Mutations in a minibinder against a Sulfolobus islandicus methyltransferase

The target is an FkbM family methyltransferase from Sulfolobus islandicus, possibly a single domain of it. The site is a helical patch rich in aromatic side chains, bordered by loops and strands that carry charged groups.

Target sequence: MIFTYGKTRIEVPPGYEFVYYATFIAGEWDFLKVRKSDMVLDAGAFIGDFTVKVAKKAKEVVAVEPLPWAFQLLKKNVEMNELKNVVLVNKALYDVDGVKVKISDEGTASKIGIEVETTTVESLGKFSVVKMDIEGAEGKLFERREWLSYVKQKSYTVKRT

Starting binder, 91 residues: SAREALRRIARRMLERGELGDPREIRRKGESFRSIEELLEFLREVARILREIREEIIRLGMDEEDVRDWREIVREFLEVVKELFRIYREKQ

The predicted pose of the binder on its target:
């Protein structure tokens, strides 16, 4: 299903309509104020809802999504909105670069699932705004990392279970 | 505290929409005749949530208050996800 919010369009798969509502209507990430000078990391970009919402306001967005089917929708949504300042990364954000990890169909760590390659924040660049929704890897990334010294704004999901 | 006040407000919003228990959620999800009708119902709730967010910003509340706001939104989003699921199954 394709939703429209102003001039932005987003294709959402069946069962994920709440993603459109969360990002565009409820404004879950709206505490992040993106400006034209900002280098944005969208970690756990999923189908690109946050990326397409903010990309025209940003200098650049690096969108990281490990799950192959979600990444294809992310790519489609970026192309559909004619965005030229988005870098797409089909890897898992981790504290170690270039290794293989297994993820579930939901994008969480799993013993049974799809094998994907990892990347680090440092390998991707220096970011002034970071949105992070990567299901449990956040803690290690937020420890003693130089990449945090460039961050002016961040928002992240805390793992509940 | 501000955290408790925010949680109480969010809970009352869910109850005002008759979304306080699973049977009410199911009945409400089955009542919508179009995706536009479901979205219109949810926009009224979102307007209130955004107004509270803007008030938090205006008052200069700390990072914990912002995280509490997001936690409340995520709890509400589980109800929203269920409403979309029920609506889709009935169509």
């Amino acid at each position: 299903m394709i939703f429209t919010y102003g001039k932005t369009r987003i294709e959402v798969p069946p069962g994920y309509e709440f993603v459109y509502y969360a990002t565009f209507i409820a404004g879950e990430w709206d505490f992040l104020k993106v400006r034209k000078s900002d280098m944005v990391l969208d970690a756990g970009a999923f189908i690109g809802d946050f990326t397409v919402k903010v990309a025209k306001k940003a200098k650049e967005v690096v969108a990281v999504e490990p799950l192959p089917w979600a990444f294809q929708l992310l790519k489609k949504n970026v192309e559909m909105n004619e965005l030229k300042n988005v870098v797409l990364v089909n890897k898992a954000l981790y504290d170690v670069d270039g290794v293989k990890v297994k993820i579930s169909d939901e994008g969480t760590a799993s013993k049974i699932g799809i094998e994907v390659e990892t990347t680090t924040v440092e390998s991707l660049g220096k970011f002034s705004v970071v949105k992070m929704d990567i299901e449990g890897a956040e803690g290690k990334l937020f420890e003693r990392r130089e990449w945090l010294s460039y961050v002016k704004q961040k928002s992240y999901t805390v793992k509940r279970t | 505290s501000a955290r408790e006040a925010l949680r109480r407000i969010a809970r009352r919003m869910l109850e005002r929409g008759e979304l306080g228990d699973p049977r009410e959620i199911r009945r409400k999800g089955e009542s919508f005749r179009s995706i536009e009708e479901l979205l219109e119902f949810l926009r009224e709730v979102a307007r209130i949530l955004r107004e509270i967010r803007e008030e938090i910003i205006r008052l200069g509340m700390d990072e914990e208050d912002v995280r509490d706001w997001r936690e409340i939104v995520r709890e509400f989003l589980e109800v929203v996800k269920e409403l979309f699921r029920i609506y889709r199954e009935k169509q």

The binder's third and fourth helices initially lie across target Phe18, Tyr21, Ile25 and Phe31, with salt bridges to target Glu17, Glu28 and Arg160. All structures and outcomes here are computed predictions, and none comes from an assay. Each step mutates the running best binder and is compared with it.

1. E63D with V80S is predicted to impair binding. In the fourth helix, binder Val80 packs against target Phe18 and Tyr21; serine gains a hydrogen bond to Tyr21 but leaves Phe18. Binder position 63 loses its glancing contact with target Lys154. A hydroxyl may be a poor trade for nonpolar surface beside these rings, although the two mutations are not separated. The starting design stays.

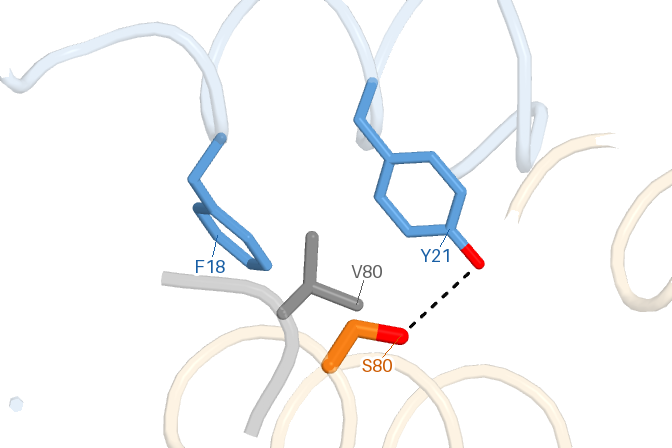
V80S beside target Phe18 and Tyr21, with the old side chain in gray, the new one in orange and target residues in blue. These views use one predicted model apiece and draw its polar contacts as dashes; the discussion ignores those that don't recur across predictions.

2. With R67Y and K81F, the binder is predicted to bind much more weakly. Beforehand, binder Arg67 grazes target Tyr156 and binder Lys81 rests on target Phe18. Both fourth-helix positions become bulky rings, but the variant has no reliable docked arrangement, so contacts cannot show which is responsible. Neither is kept.

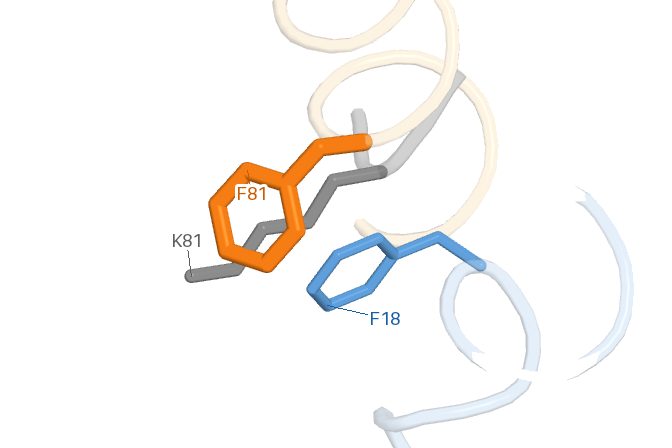
K81F near target Phe18.

3. L77F and K81V together are predicted to impair binding severely. Binder Leu77 originally sits against target Tyr21 and Ala22, one helical turn from the contact between binder Lys81 and target Phe18. Enlarging one side chain while shortening its neighbor may spoil the fit, but no dependable complex emerges to test that idea. The pair is dropped.

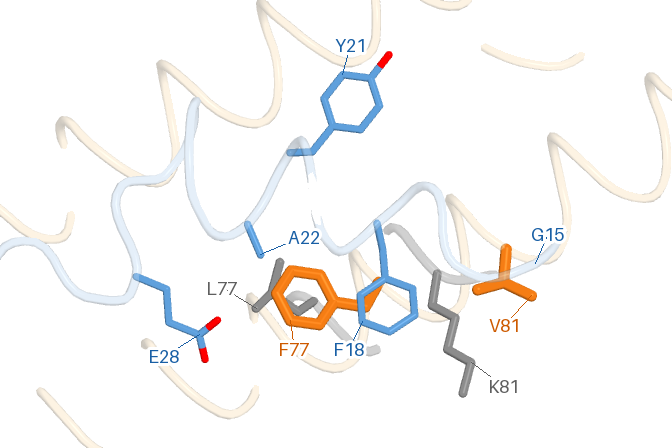
L77F and K81V with target Phe18, Tyr21, Ala22 and Glu28.

4. R50A with R53W gives a variant predicted to bind far more weakly. In the third helix, binder Arg50 hydrogen-bonds to the backbone of target Ile25, and binder Arg53 lies against target Asp30 and Phe31. Alanine cannot make that side-chain bond, and tryptophan replaces a flexible, charged chain with rigid bulk. Either could matter, since the variant's placement is uncertain. Both arginines stay.

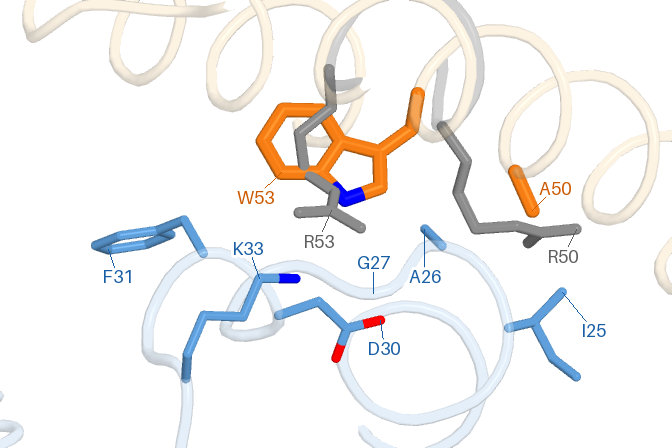
R50A and R53W near target Ile25, Asp30 and Phe31.

5. The pair L39E and R74Y is predicted to impair binding. Binder Leu39, in the third helix, packs on target Phe3, whereas glutamate only brushes target Met1 and Tyr21. Binder position 74 trades faint contacts with target Glu28 and Thr157 for packing on target Arg160. Binder Leu42 also loses its backbone hydrogen bond to target Tyr21. A charge plausibly suits the aromatic patch poorly, and the running best is unchanged.

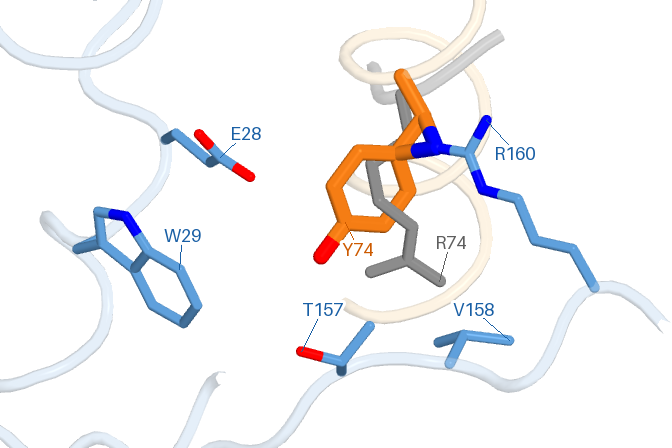
R74Y with target Glu28, Thr157 and Arg160.

6. E63F plus V66I is predicted to bind much more weakly. In the running best, binder Glu63 just reaches target Lys154, and binder Val66 packs on target Phe31. The mutations remove a charge and add nonpolar bulk to the fourth helix. No convincing binding mode results, leaving the cause unexplained, and both are discarded.

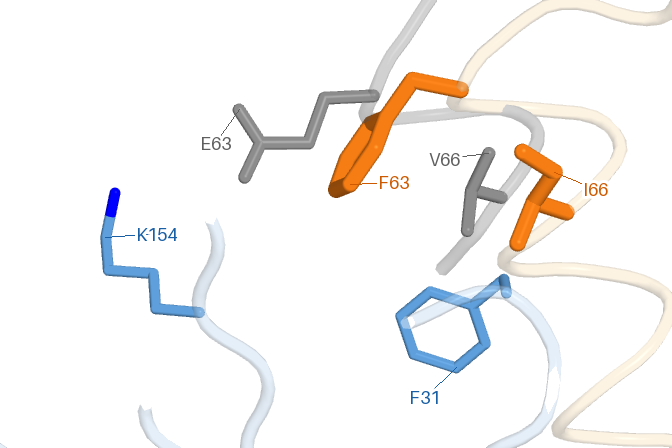
E63F and V66I near target Lys154 and Phe31.

7. With L39W and V45L, the binder is predicted to bind more tightly. Binder Trp39 keeps the leucine's contact with target Phe3 and extends to target Tyr20 and Tyr21, while binder position 45 still only skims Tyr21. The broad indole ring among aromatic neighbors is the likelier contributor, though it is not tested alone. Binder Arg70 also gains a hydrogen bond to target Ser155. Both mutations enter the running best.

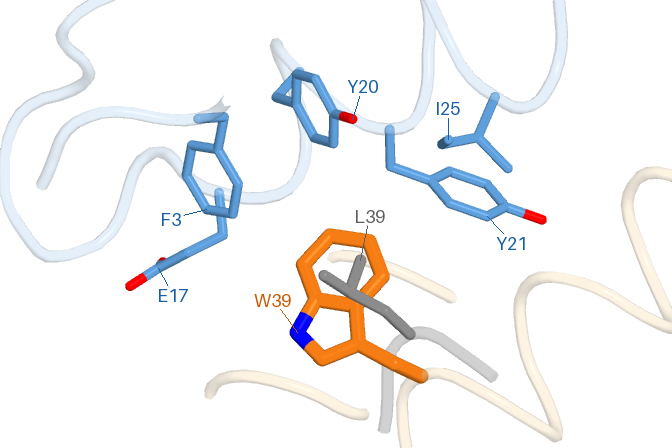
L39W among target Phe3, Tyr20 and Tyr21.

8. W39F combined with K81V is predicted to impair binding greatly. Binder Trp39, which spans target Phe3, Tyr20 and Tyr21, gives way to a smaller ring, and binder Lys81 on target Phe18 is shortened. The variant cannot be placed with confidence. K81V also appears in step 3, so the loss cannot be assigned to the ring change. The running best stands.

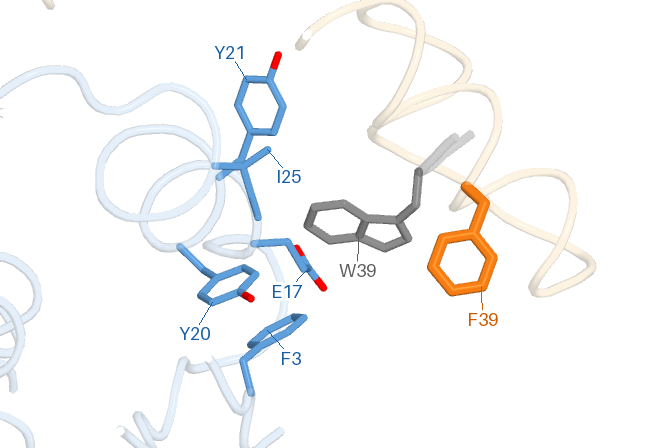
W39F near target Phe3, Tyr20 and Tyr21, with the variant overlaid on the earlier design's pose.

9. V73N and K81I leave predicted binding about the same. Binder Ile81 rests on target Phe18 as the lysine does, while binder position 73 goes from packing on target Glu28 to grazing it. Position 81 therefore seems not to require a charge, and the contacts do not explain why the variants with valine or phenylalanine there fare so differently. Neither mutation is carried forward.

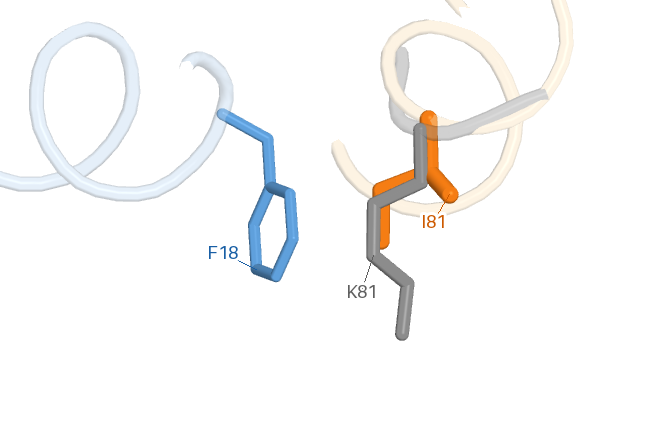
K81I beside target Phe18.

10. R67E with E78A makes little difference to predicted binding. Binder position 67 exchanges a marginal contact with target Val158 for equally light ones with target Ser155 and Tyr156, and binder position 78 has no lasting contact either way. Both appear peripheral. Binder Arg74 loses its bonds to target Asp133 and Thr157 without evident net cost. The running best is retained.

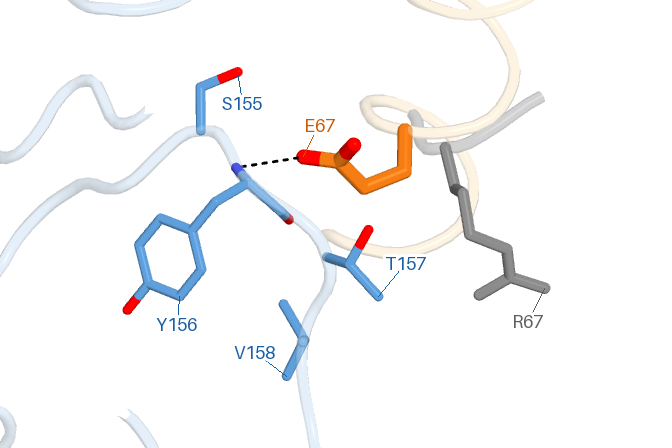
R67E near target Ser155, Tyr156 and Val158.

11. Introducing A46E and R70T is predicted to impair binding sharply. Binder Ala46, in the third helix, nestles against target Tyr21, Ile25 and Ala26 and makes a backbone hydrogen bond to Tyr21; glutamate keeps only the Ile25 contact. Binder Arg70 hydrogen-bonds to target Ser155 and the Tyr156 backbone, whereas the short threonine merely brushes target Phe31. Crowding at one position and lost reach at the other may both contribute. The pair is set aside.

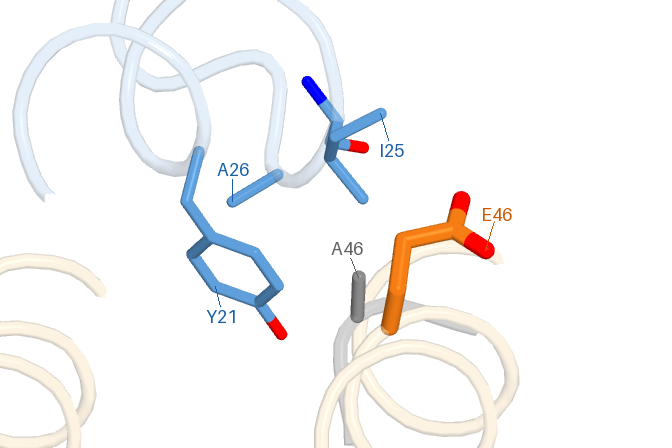
A46E against target Tyr21, Ile25 and Ala26.

12. I56V and W69Y are predicted to improve binding. Binder Trp69 has no steady target contact in the running best, but tyrosine at this fourth-helix position packs on target Phe31, and binder Val66 regains its contact with that ring. Binder position 56 stays clear of the target. The smaller side chains may let the helices close around Phe31, offsetting lost hydrogen bonds to target Ser155 and Thr157. Both mutations are carried forward.

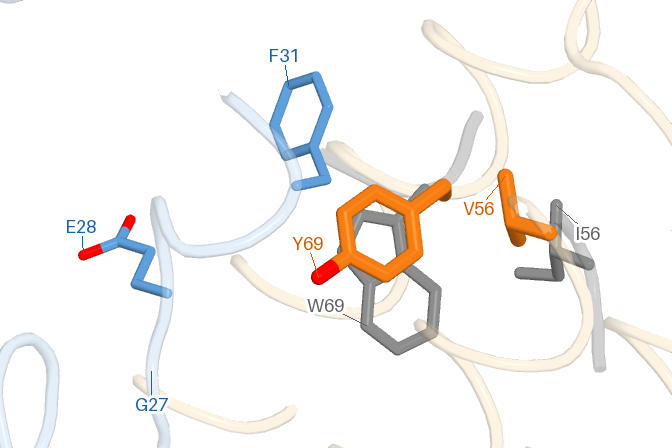
W69Y and I56V near target Gly27, Glu28 and Phe31, with the old binder overlaid on the new pose.

13. A46N with M61P is predicted to bind far more weakly. Binder Asn46 hydrogen-bonds to the backbone of target Ile25 but gives up the alanine's contacts with target Tyr21 and Ala26, and binder Arg50 loses its own bond to Ile25. Binder loop position 61 touches target Phe31 before and after. Together with step 11, this suggests little room at position 46, although proline could also distort the loop. Neither is adopted.

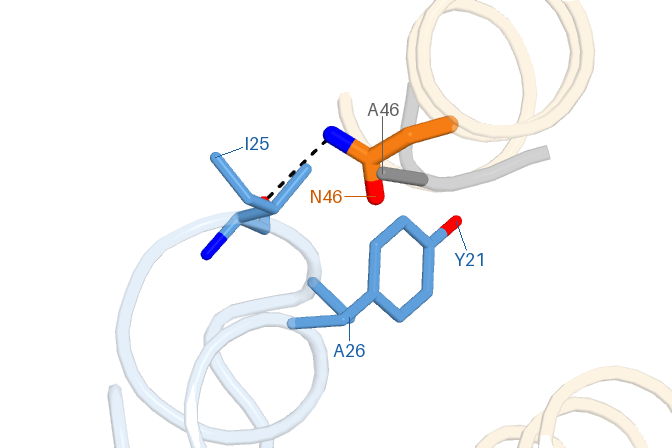
A46N with target Tyr21, Ile25 and Ala26.

14. After R67K and V80A, predicted binding is essentially unchanged. Neither residue at binder position 67 holds a target contact. Binder Ala80 packs on target Tyr21 as valine does, and binder Leu77 and Phe84 pick up target Phe18 and Tyr21, respectively. A smaller nonpolar side chain thus seems tolerated at position 80. The running best is not replaced.

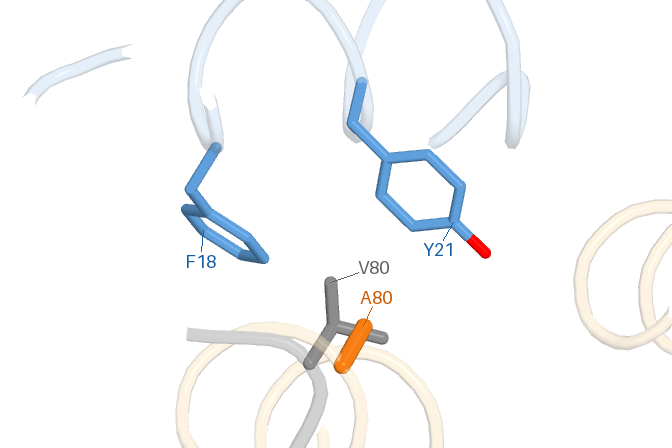
V80A beside target Phe18 and Tyr21.

15. The variant carrying V66D and L77F is predicted to bind more weakly. Binder Phe77 keeps the leucine's contacts with target Tyr21, Ala22 and Glu28 and adds target Ala26. Binder Asp66, however, leaves target Phe31, as do binder Arg53 and Tyr69. The carboxylate may disrupt the cluster around that ring, though L77F, also present in step 3, could share the blame. Both are dropped.

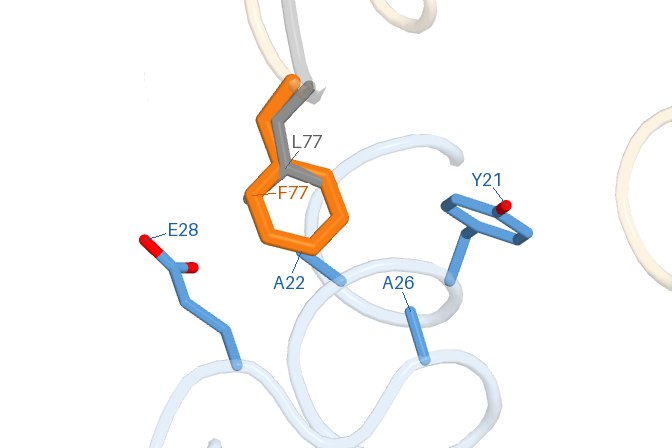
L77F among target Tyr21, Ala22, Ala26 and Glu28.

16. R70A and F84P are predicted to impair binding severely. In the running best, binder Arg70 forms a salt bridge and a hydrogen bond with target Glu28 and lies on target Trp29, while binder Phe84 covers target Glu17 and Phe18. Alanine cannot supply those polar links, and proline tends to break helices. With no trustworthy model of the complex, these explanations remain inferences. The running best stays.

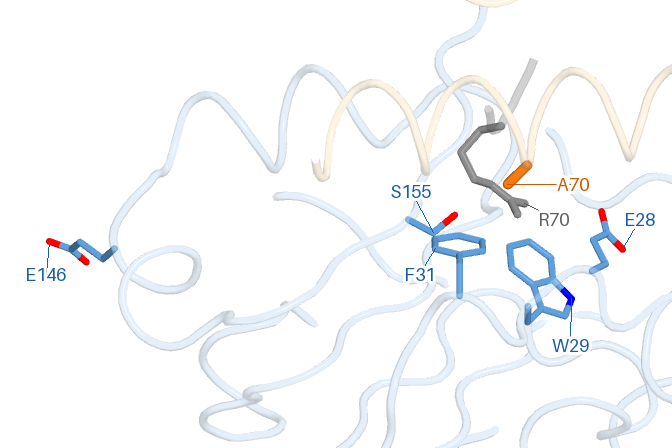
R70A near target Glu28, Trp29 and Ser155.

17. With R16E and L77A, the design is predicted to bind more tightly. Binder position 16, in the first helix, has no steady target contact before or after. Binder Leu77 packs on target Tyr21, Ala22 and Glu28, whereas alanine touches target Phe18 as the binder shifts. Binder Tyr69 now hydrogen-bonds to the backbone of target Ala26, and binder Arg70 to target Ser155, although binder Trp39 leaves target Tyr21. Less bulk may let the fourth helix seat better, but an indirect effect of R16E is possible. Both are kept.

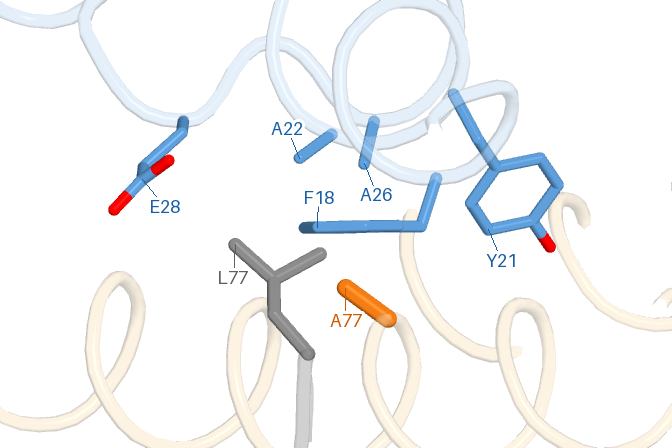
L77A with target Phe18, Tyr21, Ala22 and Glu28.

The best design overall is that of step 17. It carries R16E, L39W, V45L, I56V, W69Y and L77A, and is predicted to bind much more tightly than the starting design, with a confidently modelled interface.

Final sequence: SAREALRRIARRMLEEGELGDPREIRRKGESFRSIEELWEFLRELARILREIREEVIRLGMDEEDVRDYREIVREFAEVVKELFRIYREKQ

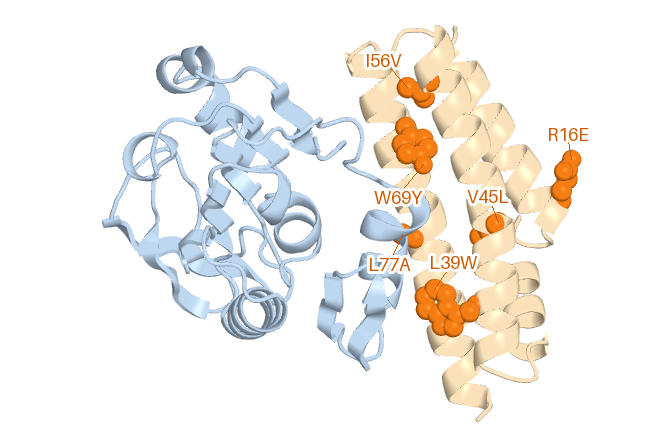
The final complex, with the target in pale blue, the binder in pale orange and side chains that differ from the start as orange spheres.

Because every mutation comes paired, preferences at single positions are inferred. The predictions favor close nonpolar packing on the target's aromatic rings. Tryptophan at binder position 39 covers target Phe3, Tyr20 and Ile25. Binder Leu42, Ala46 and Leu49 line target Tyr21, with position 46 best left small. Small nonpolar residues at binder positions 77 and 80 meet target Phe18, alongside lysine or isoleucine at 81. Binder Tyr69 and Val66 enclose target Phe31 together with binder Arg53, Val56, Ile57 and Met61.

Around this core, the predictions favor long charged side chains. Binder Arg70 reaches target Glu28, Trp29, Ser155 and Tyr156, and both variants that shorten it are predicted to bind far more weakly. Binder Arg74, Glu71 and Arg88 form salt bridges with target Glu28 and Asp133, Arg160, and Glu17, respectively, though the Asp133 link appears dispensable. They disfavor variants with acidic residues at binder positions 39 or 66, larger polar residues at 46, serine at 80, valine or phenylalanine at 81, or proline at 61 or 84.